Q: What chemical problem does this site pose?

A: The target is a bacterial two-component system response regulator. The site mixes exposed leucine and aromatic side chains with acidic and basic ones, so a binder must cover greasy surface while satisfying the polar groups beside it. All structures here are computed models, and every binding outcome is a prediction drawn from them, not a measurement.

Q: The target sequence is: MPQSANILVIEDEEPMRVLLAAELADEGYDVVTAASGEEGLALFDAKRPDLVILDIKMAGIGGMKTLELMRERTLDVPVLLFTAYPEYKQDFNAWASDDYVVKSSDMAPLKEKIRFHLSARRNR

The starting nanobody, numbered sequentially along its chain, is: QVQLVESGGGLVQAGGSLRLSCAASGRTSSINAIGWFRQAQGKEREFVATINWDSGSTYYTNSVKGRFTISRDDATNTVYLQMNSLKPEDTAIYYCAAKVPRFGGGYFRVSGYDYWGQGTQVTVSS

Backbone model:
């Protein structure tokens, strides 16, 4: 395959962060993780990722403020919300994302959406 | 079904202004955003601006920030794109698009929008 895509995962719970990194590395992605919105923004600025996976509910500035700040920087990077709370689907502050996936033990939906949004960026 | 009709395009000199209108009709209660996209000759259709139907939040592509303003008239279901300080690079067919709430596609991509107008030509001469 061509070059690996760079994925930034922003998730404050370490077990989930480790799981996501492992699952996505198995798919062939280069994965960088952040434990907070603040760290995530710093990594976003330092190395523009091809896609971001963002947990909504985090301490600190939180996921929604992190999303807002990323959109002030650029609209070009797809941002997928990854949440245990499907009620956030109706939160209009979440509309600035490209998609969302409800957390579950089945990673197939997340992997499918990642492939879709990365493919849409490369094809015309 | 939602129908969208653009108007306000035309020929203008660089530095000038135009105001585009997008009149929405039909089942407009089903949409949650209206956006503007543009397509220059030989290029792909690209995002310009969008406004969230419920919150009024707006987003703009970086090349138009500070020059373009999207707004909504709730009474007439009409969305406007005020385009100031126009440049030759803004020359394109401008499309209005409406989005139905659903997962996938996002608000900043062609793939996220469900209904499209026919387009209006904007030509900016040097």
């Amino acid at each position: 395959m061509p070059q690996s895509a760079n994925i930034l995962v922003i998730e404050d719970e370490e077990p989930m962060r480790v799981l996501l990194a492992a699952e996505l590395a198995d798919e062939g992605y280069d994965v960088v993780t952040a434990a907070s919105g603040e760290e995530g923004l710093a990594l976003f600025d330092a190395k523009r990722p091809d896609l971001v996976i963002l947990d909504i509910k985090m301490a600190g500035i939180g996921g929604m403020k992190t999303l807002e700040l990323m959109r002030e920087r650029t609209l070009d990077v797809p941002v997928l919300l990854f949440t245990a709370y499907p009620e956030y689907k109706q939160d209009f502050n979440a509309w600035a994302s490209d998609d969302y996936v409800v957390k579950s033990s089945d990673m197939a939906p997340l992997k499918e959406k990642i492939r879709f949004h990365l493919s849409a960026r490369r094809n015309r | 079904q939602v129908q969208l009709v653009e108007s306000g395009g035309g020929l203008v000199q660089a530095g000038g202004s135009l105001r585009l209108s997008c009149a929405a009709s039909g089942r407009t209660s089903s949409i949650n955003a209206i956006g503007w996209f543009r397509q220059a000759q030989g290029k792909e259709r690209e995002f310009v601006a969008t406004i969230n139907w419920d919150s009024g939040s707006t987003y703009y592509t970086n090349s138009v920030k500070g020059r373009f303003t999207i707004s909504r008239d709730d009474a007439t279901n009409t969305v406007y794109l005020q385009m100031n300080s126009l440049k030759p690079e803004d020359t394109a067919i401008y499309y209005c698009a409406a989005k139905v709430p659903r997962f996938g596609g996002g608000y900043f991509r062609v793939s996220g929008y469900d209904y499209w107008g026919q387009g209006t030509q904007v030509t900016v001469s040097s």

Each step modifies the best design so far, the incumbent. Is binding lost with T50F/F108D?

A: Yes, predicted binding declines sharply. The binder's Thr50, in CDR2, rests against target Trp95, and its Phe108, in CDR3, covers target Arg71, Leu75 and Ala96. The variant has no reliable pose. Added bulk at 50 or a charge facing nonpolar surface could each be responsible.

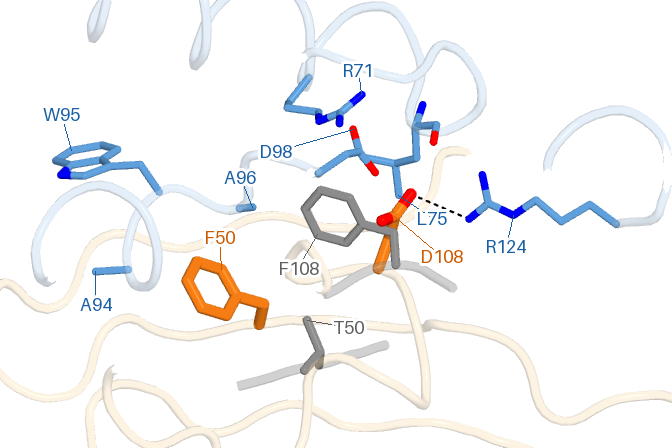
T50F/F108D near target Arg71, Leu75 and Trp95, with old side chains gray, new ones orange and target residues blue. Only one of the repeated predictions is pictured each time, with dashes for its possible hydrogen bonds; the description keeps to bonds found in a majority of the models.

Q: Does Y59T/F103G do anything to binding at all?

A: Yes, it is predicted to weaken it. CDR2's Tyr59 lies against target Arg71, Leu75, Trp95 and Ala96, and CDR3's Phe103 against target Lys89 and Tyr100. Removing both rings probably sacrifices packing, though the new placement is uncertain.

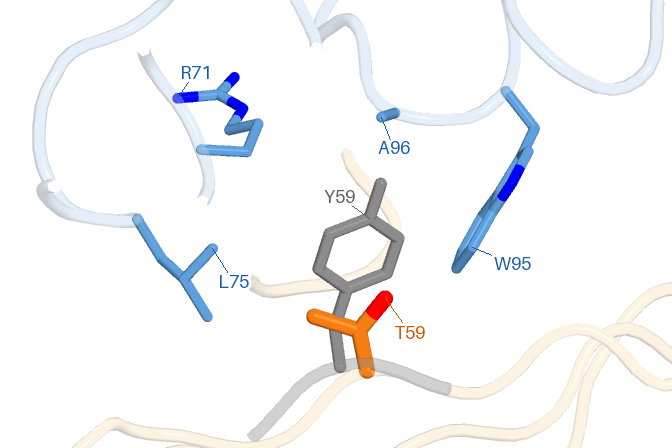
Y59T with target Arg71, Leu75, Trp95 and Ala96.

Q: Explain what R109P does to binding.

A: It severely impairs predicted binding. CDR3's Arg109, although near the like-charged target Arg71, forms a salt bridge with target Asp98 and a hydrogen bond to the target's Leu75 backbone. Proline can supply neither and may distort the loop. No dependable pose emerges.

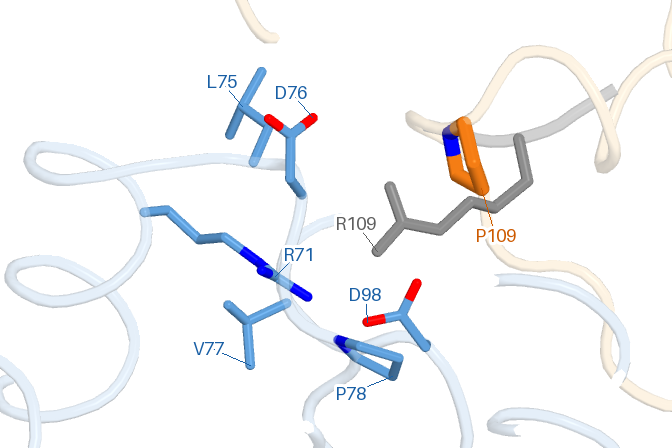
R109P with target Arg71, Leu75 and Asp98.

Q: Would D54P/R109Y help or hurt the interaction?

A: Hurt, and badly, by prediction, leaving no convincing complex. CDR2's Asp54 sits against target Phe92, and proline could reshape that turn. Tyrosine at 109 is large but lacks the charge to pair with target Asp98.

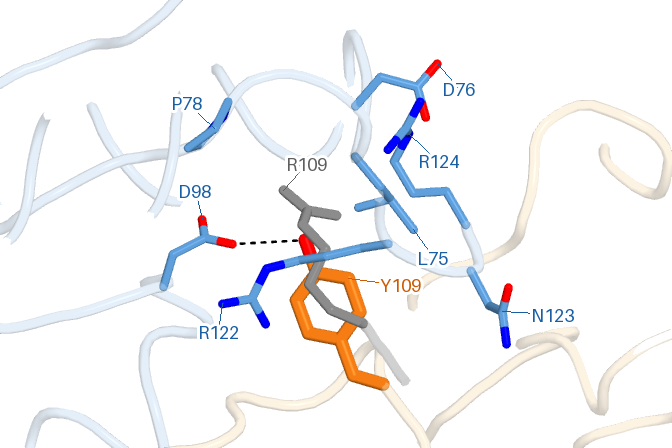
R109Y with target Leu75, Asp76 and Asp98.

Q: Does G105Y/R109Y leave the target bound more firmly than the incumbent does?

A: No, far less firmly in the model, with no settled pose. CDR3's Gly105 only grazes target Asp98 and His117, and a ring may not fit there. Losing the Arg109 salt bridge is a plausible cause shared with the previous two steps.

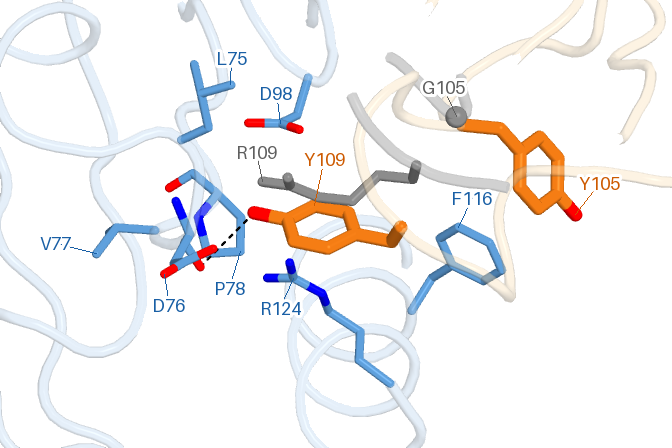
G105Y/R109Y with target Leu75, Asp98 and Phe116.

Q: Should I expect S55H to leave binding intact, or change it?

A: Expect a change for the better. CDR2's Ser55 merely brushes target Phe92 and Trp95. Histidine packs against Phe92 and hydrogen-bonds to its backbone, so a polar ring seems to suit this aromatic patch. This becomes the incumbent.

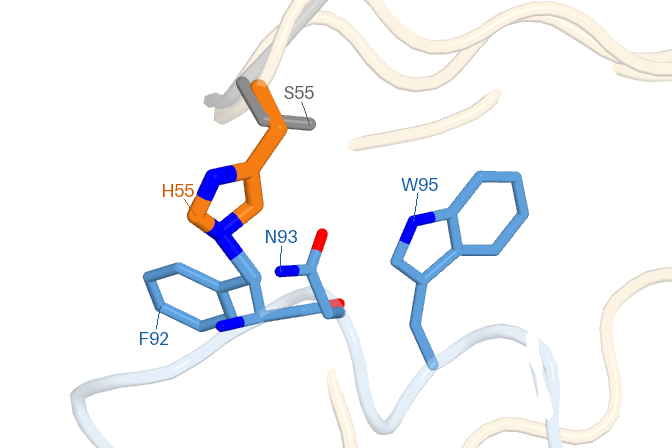
S55H with target Phe92, Asn93 and Trp95.

Q: Is binding lost with F103S/Y107F?

A: Yes, computed binding declines. The binder's Phe103 contacts target Tyr88, Lys89 and Tyr100, whereas serine only skims target Lys113. CDR3's Tyr107 leans on target Trp95, but phenylalanine meets target Asn93 instead. The binder shifts, pulling its His55 off target Phe92 and its Tyr59 off target Leu75.

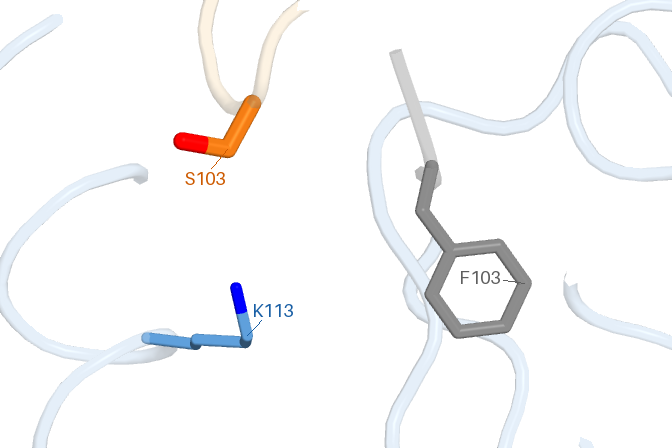
F103S with target Lys113, the old binder laid onto the new pose.

Q: Does Y59V/G104E affect binding at all?

A: Yes, it greatly weakens predicted binding, and no credible pose remains. The binder's Tyr59 now covers target Leu75 and Trp95, which valine may be too short to reach. CDR3's Gly104 hydrogen-bonds through its backbone to target Ser97 and Asp99, so glutamate would bring negative charge near an acid.

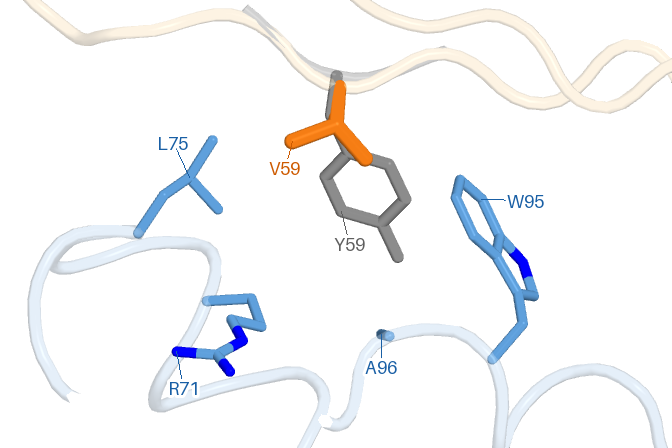
Y59V laid onto the earlier pose, with target Leu75 and Trp95.

Q: Explain what Y59F/G104K does.

A: It strongly impairs modelled binding, again without a trustworthy pose. Phenylalanine keeps the ring at 59, and lysine offers the opposite charge at 104. That suggests losing glycine matters more than charge, though the missing Tyr59 hydroxyl could contribute.

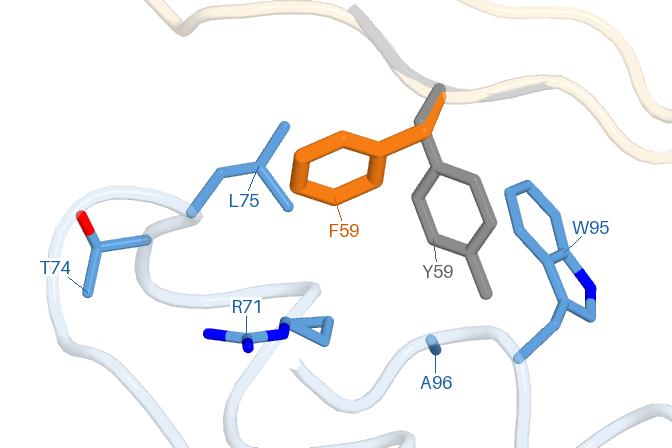
Y59F laid onto the earlier pose, with target Leu75 and Trp95.

Q: Would D54M/G105Q help or hurt?

A: It is predicted to hurt greatly, and the binder cannot be placed reliably. Its Asp54 now has no lasting target contact, and its Gly105 lightly touches target Trp95, Ser97 and Asp98. These contacts explain little, so loop shape may be involved.

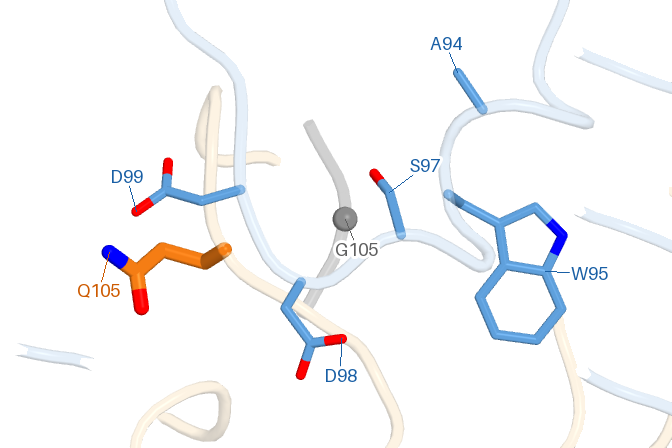
G105Q laid onto the earlier pose, with target Trp95, Ser97 and Asp98.

Q: Does S111F hold the target more firmly than the incumbent?

A: No, much less firmly, by prediction. CDR3's Ser111 just reaches target Phe116. Phenylalanine might seem a natural partner, yet no clear pose forms, and the contacts do not say why.

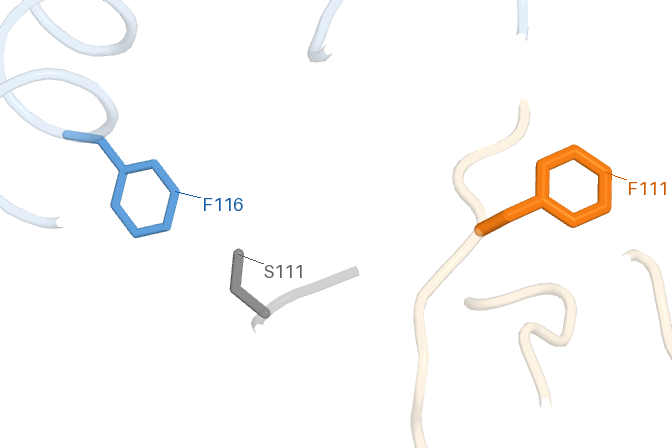
S111F laid onto the earlier pose, with target Phe116.

Q: Should G106L/F108Y leave binding intact, or change it?

A: Change it, much for the worse in the model, with no firm pose. CDR3's Gly106 makes a backbone hydrogen bond with target Ser97, which branched leucine might disturb. Tyrosine at 108 adds a hydroxyl where the ring meets target Arg71, Leu75 and Ala96. Either could be at fault.

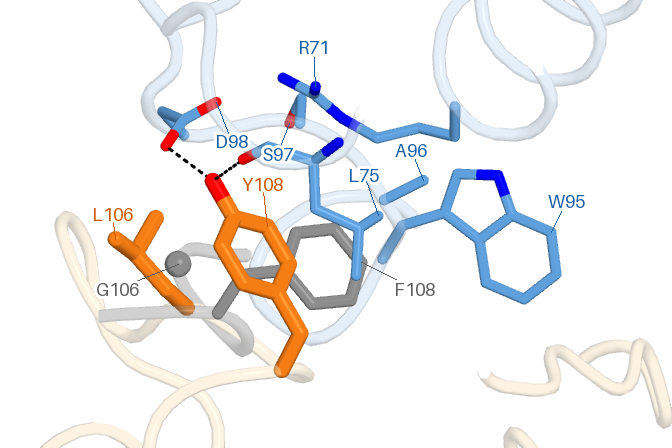
G106L/F108Y with target Arg71, Leu75, Ala96 and Ser97.

Q: Is binding lost with G104N?

A: Yes, predicted binding declines. Asparagine loses the glycine's hydrogen bonds to target Ser97 and Asp99. The binder's Lys99 and Phe103 gain contact with target Trp95, and Phe103 with target Asp99, but Phe103 leaves target Lys89 and binder Tyr59 leaves target Leu75. This lone substitution suggests that the backbone pairing needs glycine.

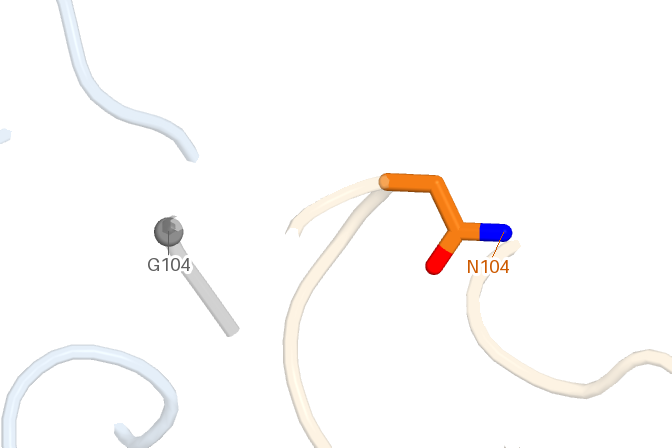
G104N, the old binder laid onto the new pose, with no target residue close enough to draw.

Q: Does G105P/F108Y do anything to binding?

A: Yes, computed binding weakens drastically, with no dependable pose. Proline would stiffen the binder's glycine run beside target Ser97 and Asp98. Tyrosine again replaces the phenylalanine over target Leu75, so the two effects cannot be separated.

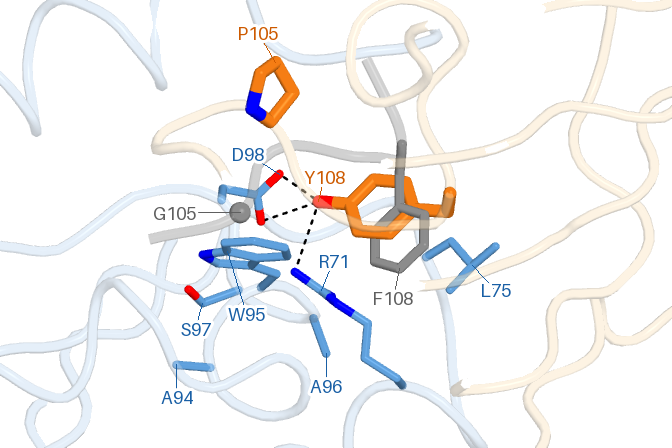
G105P/F108Y with target Leu75, Ser97 and Asp98.

Q: Explain what Y107R/S111H does.

A: It enhances predicted binding. Arginine keeps the tyrosine's contact with target Trp95, and histidine settles against target Phe116, which serine hardly reached. The binder's Asn32 and Phe103 also gain contact with Trp95, and Phe103 with target Asp99. Given S111F, a smaller, polar ring may suit 111, but neither substitution can take sole credit. Both enter the incumbent.

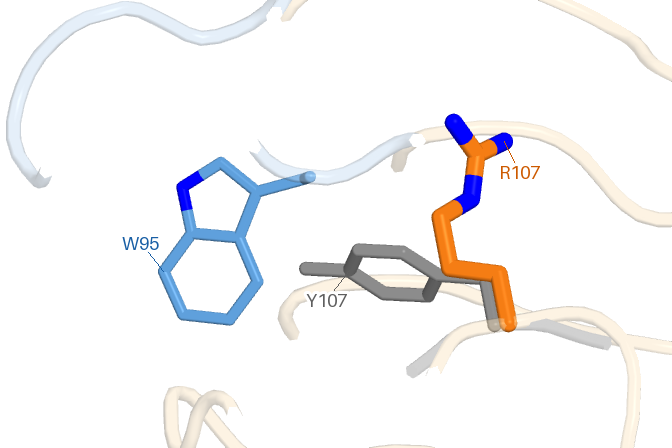
Y107R with target Trp95.

Q: Would N32Y help or hurt?

A: Hurt, heavily, in the prediction. Tyrosine at this CDR1 position still touches target Trp95, as asparagine does, but the pose moves. The binder's Gly105 and Gly106 lose their backbone hydrogen bonds with target Asp98, and its Tyr59 leaves target Arg71. The larger ring probably displaces the binder.

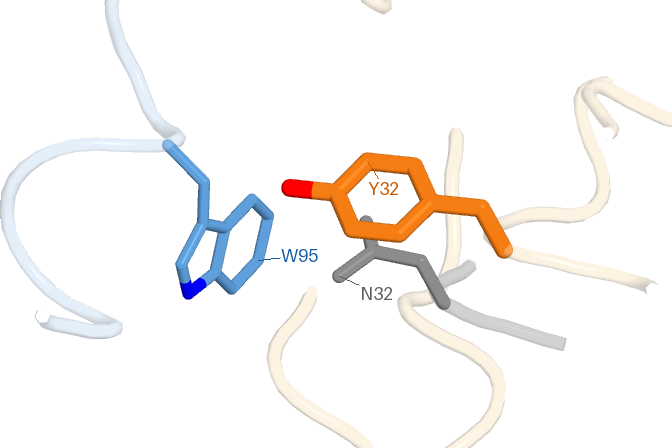
N32Y with target Trp95.

Q: Does G106D/R107A bind the target more firmly than the incumbent?

A: Yes, more firmly, as modelled. The backbone hydrogen bond at 106 moves from target Asp98 to Ser97, and the new aspartate packs against Asp98 despite their like charges. Alanine still touches target Trp95. The binder's Ala33, Thr50 and Asn52 close onto that tryptophan while its Asn32 and Phe103 withdraw, and its Tyr59 leaves target Arg71. Shrinking 107 may let Trp95 nestle better, though that effect is not isolated. The pair is carried forward.

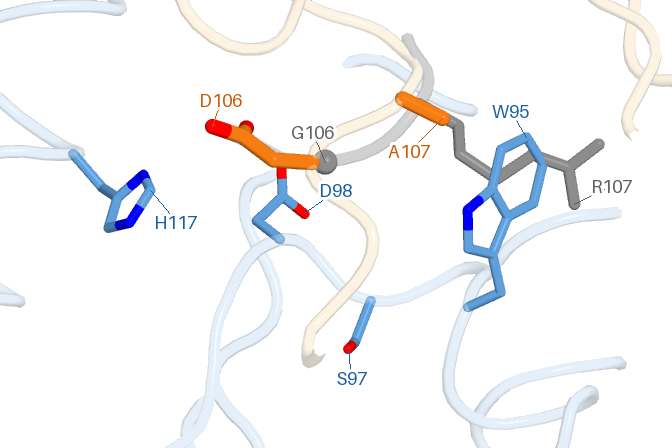
G106D/R107A with target Trp95, Ser97 and Asp98.

Q: Should I expect F103I to leave binding intact, or change it?

A: Expect a large change for the worse. Isoleucine keeps the phenylalanine's contact with target Lys89 but loses target Tyr100, and the binder's Lys99 comes off target Trp95. Hydrophobicity alone seems insufficient without the ring's shape and reach.

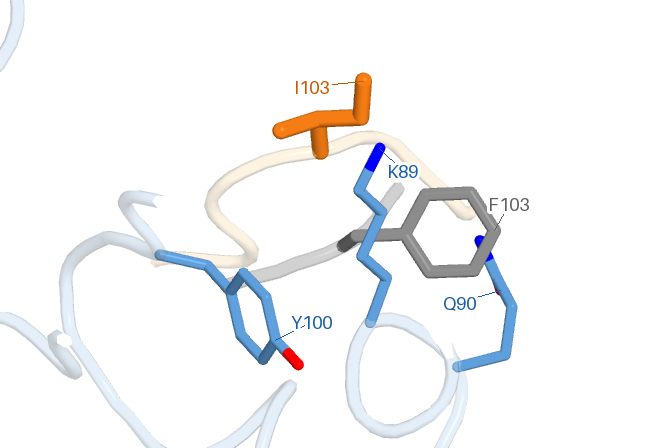
F103I with target Lys89, Gln90 and Tyr100.

Q: Which design is best overall?

A: The one carrying S55H/G106D/Y107A/S111H relative to the start. It is predicted to bind far better, though confidence in its interface is only moderate.

Its sequence is: QVQLVESGGGLVQAGGSLRLSCAASGRTSSINAIGWFRQAQGKEREFVATINWDHGSTYYTNSVKGRFTISRDDATNTVYLQMNSLKPEDTAIYYCAAKVPRFGGDAFRVHGYDYWGQGTQVTVSS

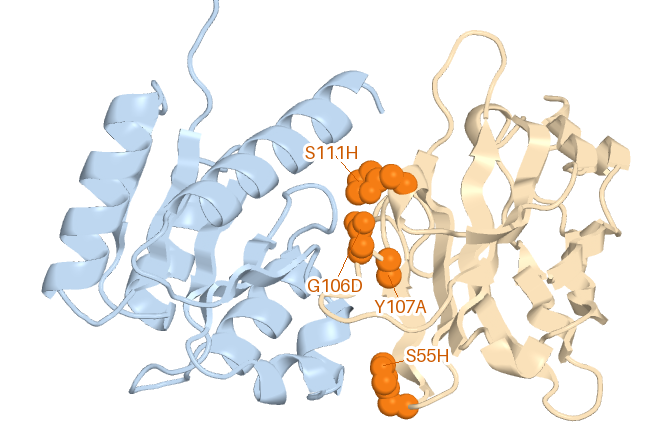
The final complex, with the target pale blue, the binder pale orange and side chains that differ from the start as orange spheres.

Q: What does this target want from a binder?

A: The predictions favor surrounding target Trp95, here with the binder's Ala33, Thr50, Asn52, His55, Tyr59, Lys99 and Ala107. They favor a polar ring at 55 against target Phe92, phenylalanine at 103 against target Lys89 and Tyr100, glycine at 104, and arginine at 109 to pair with target Asp98.

The binder's Phe47, Tyr59 and Phe108 cover target Leu75 and look worth keeping, as does its Gly105, although 47 is never varied and the others change only in pairs. Aspartate at 106, alanine at 107 and histidine at 111 likewise have support only from paired substitutions.

The models argue against tyrosine at 32, phenylalanine at 111, a side chain at 104, and giving up either the ring at 103 or the arginine at 109.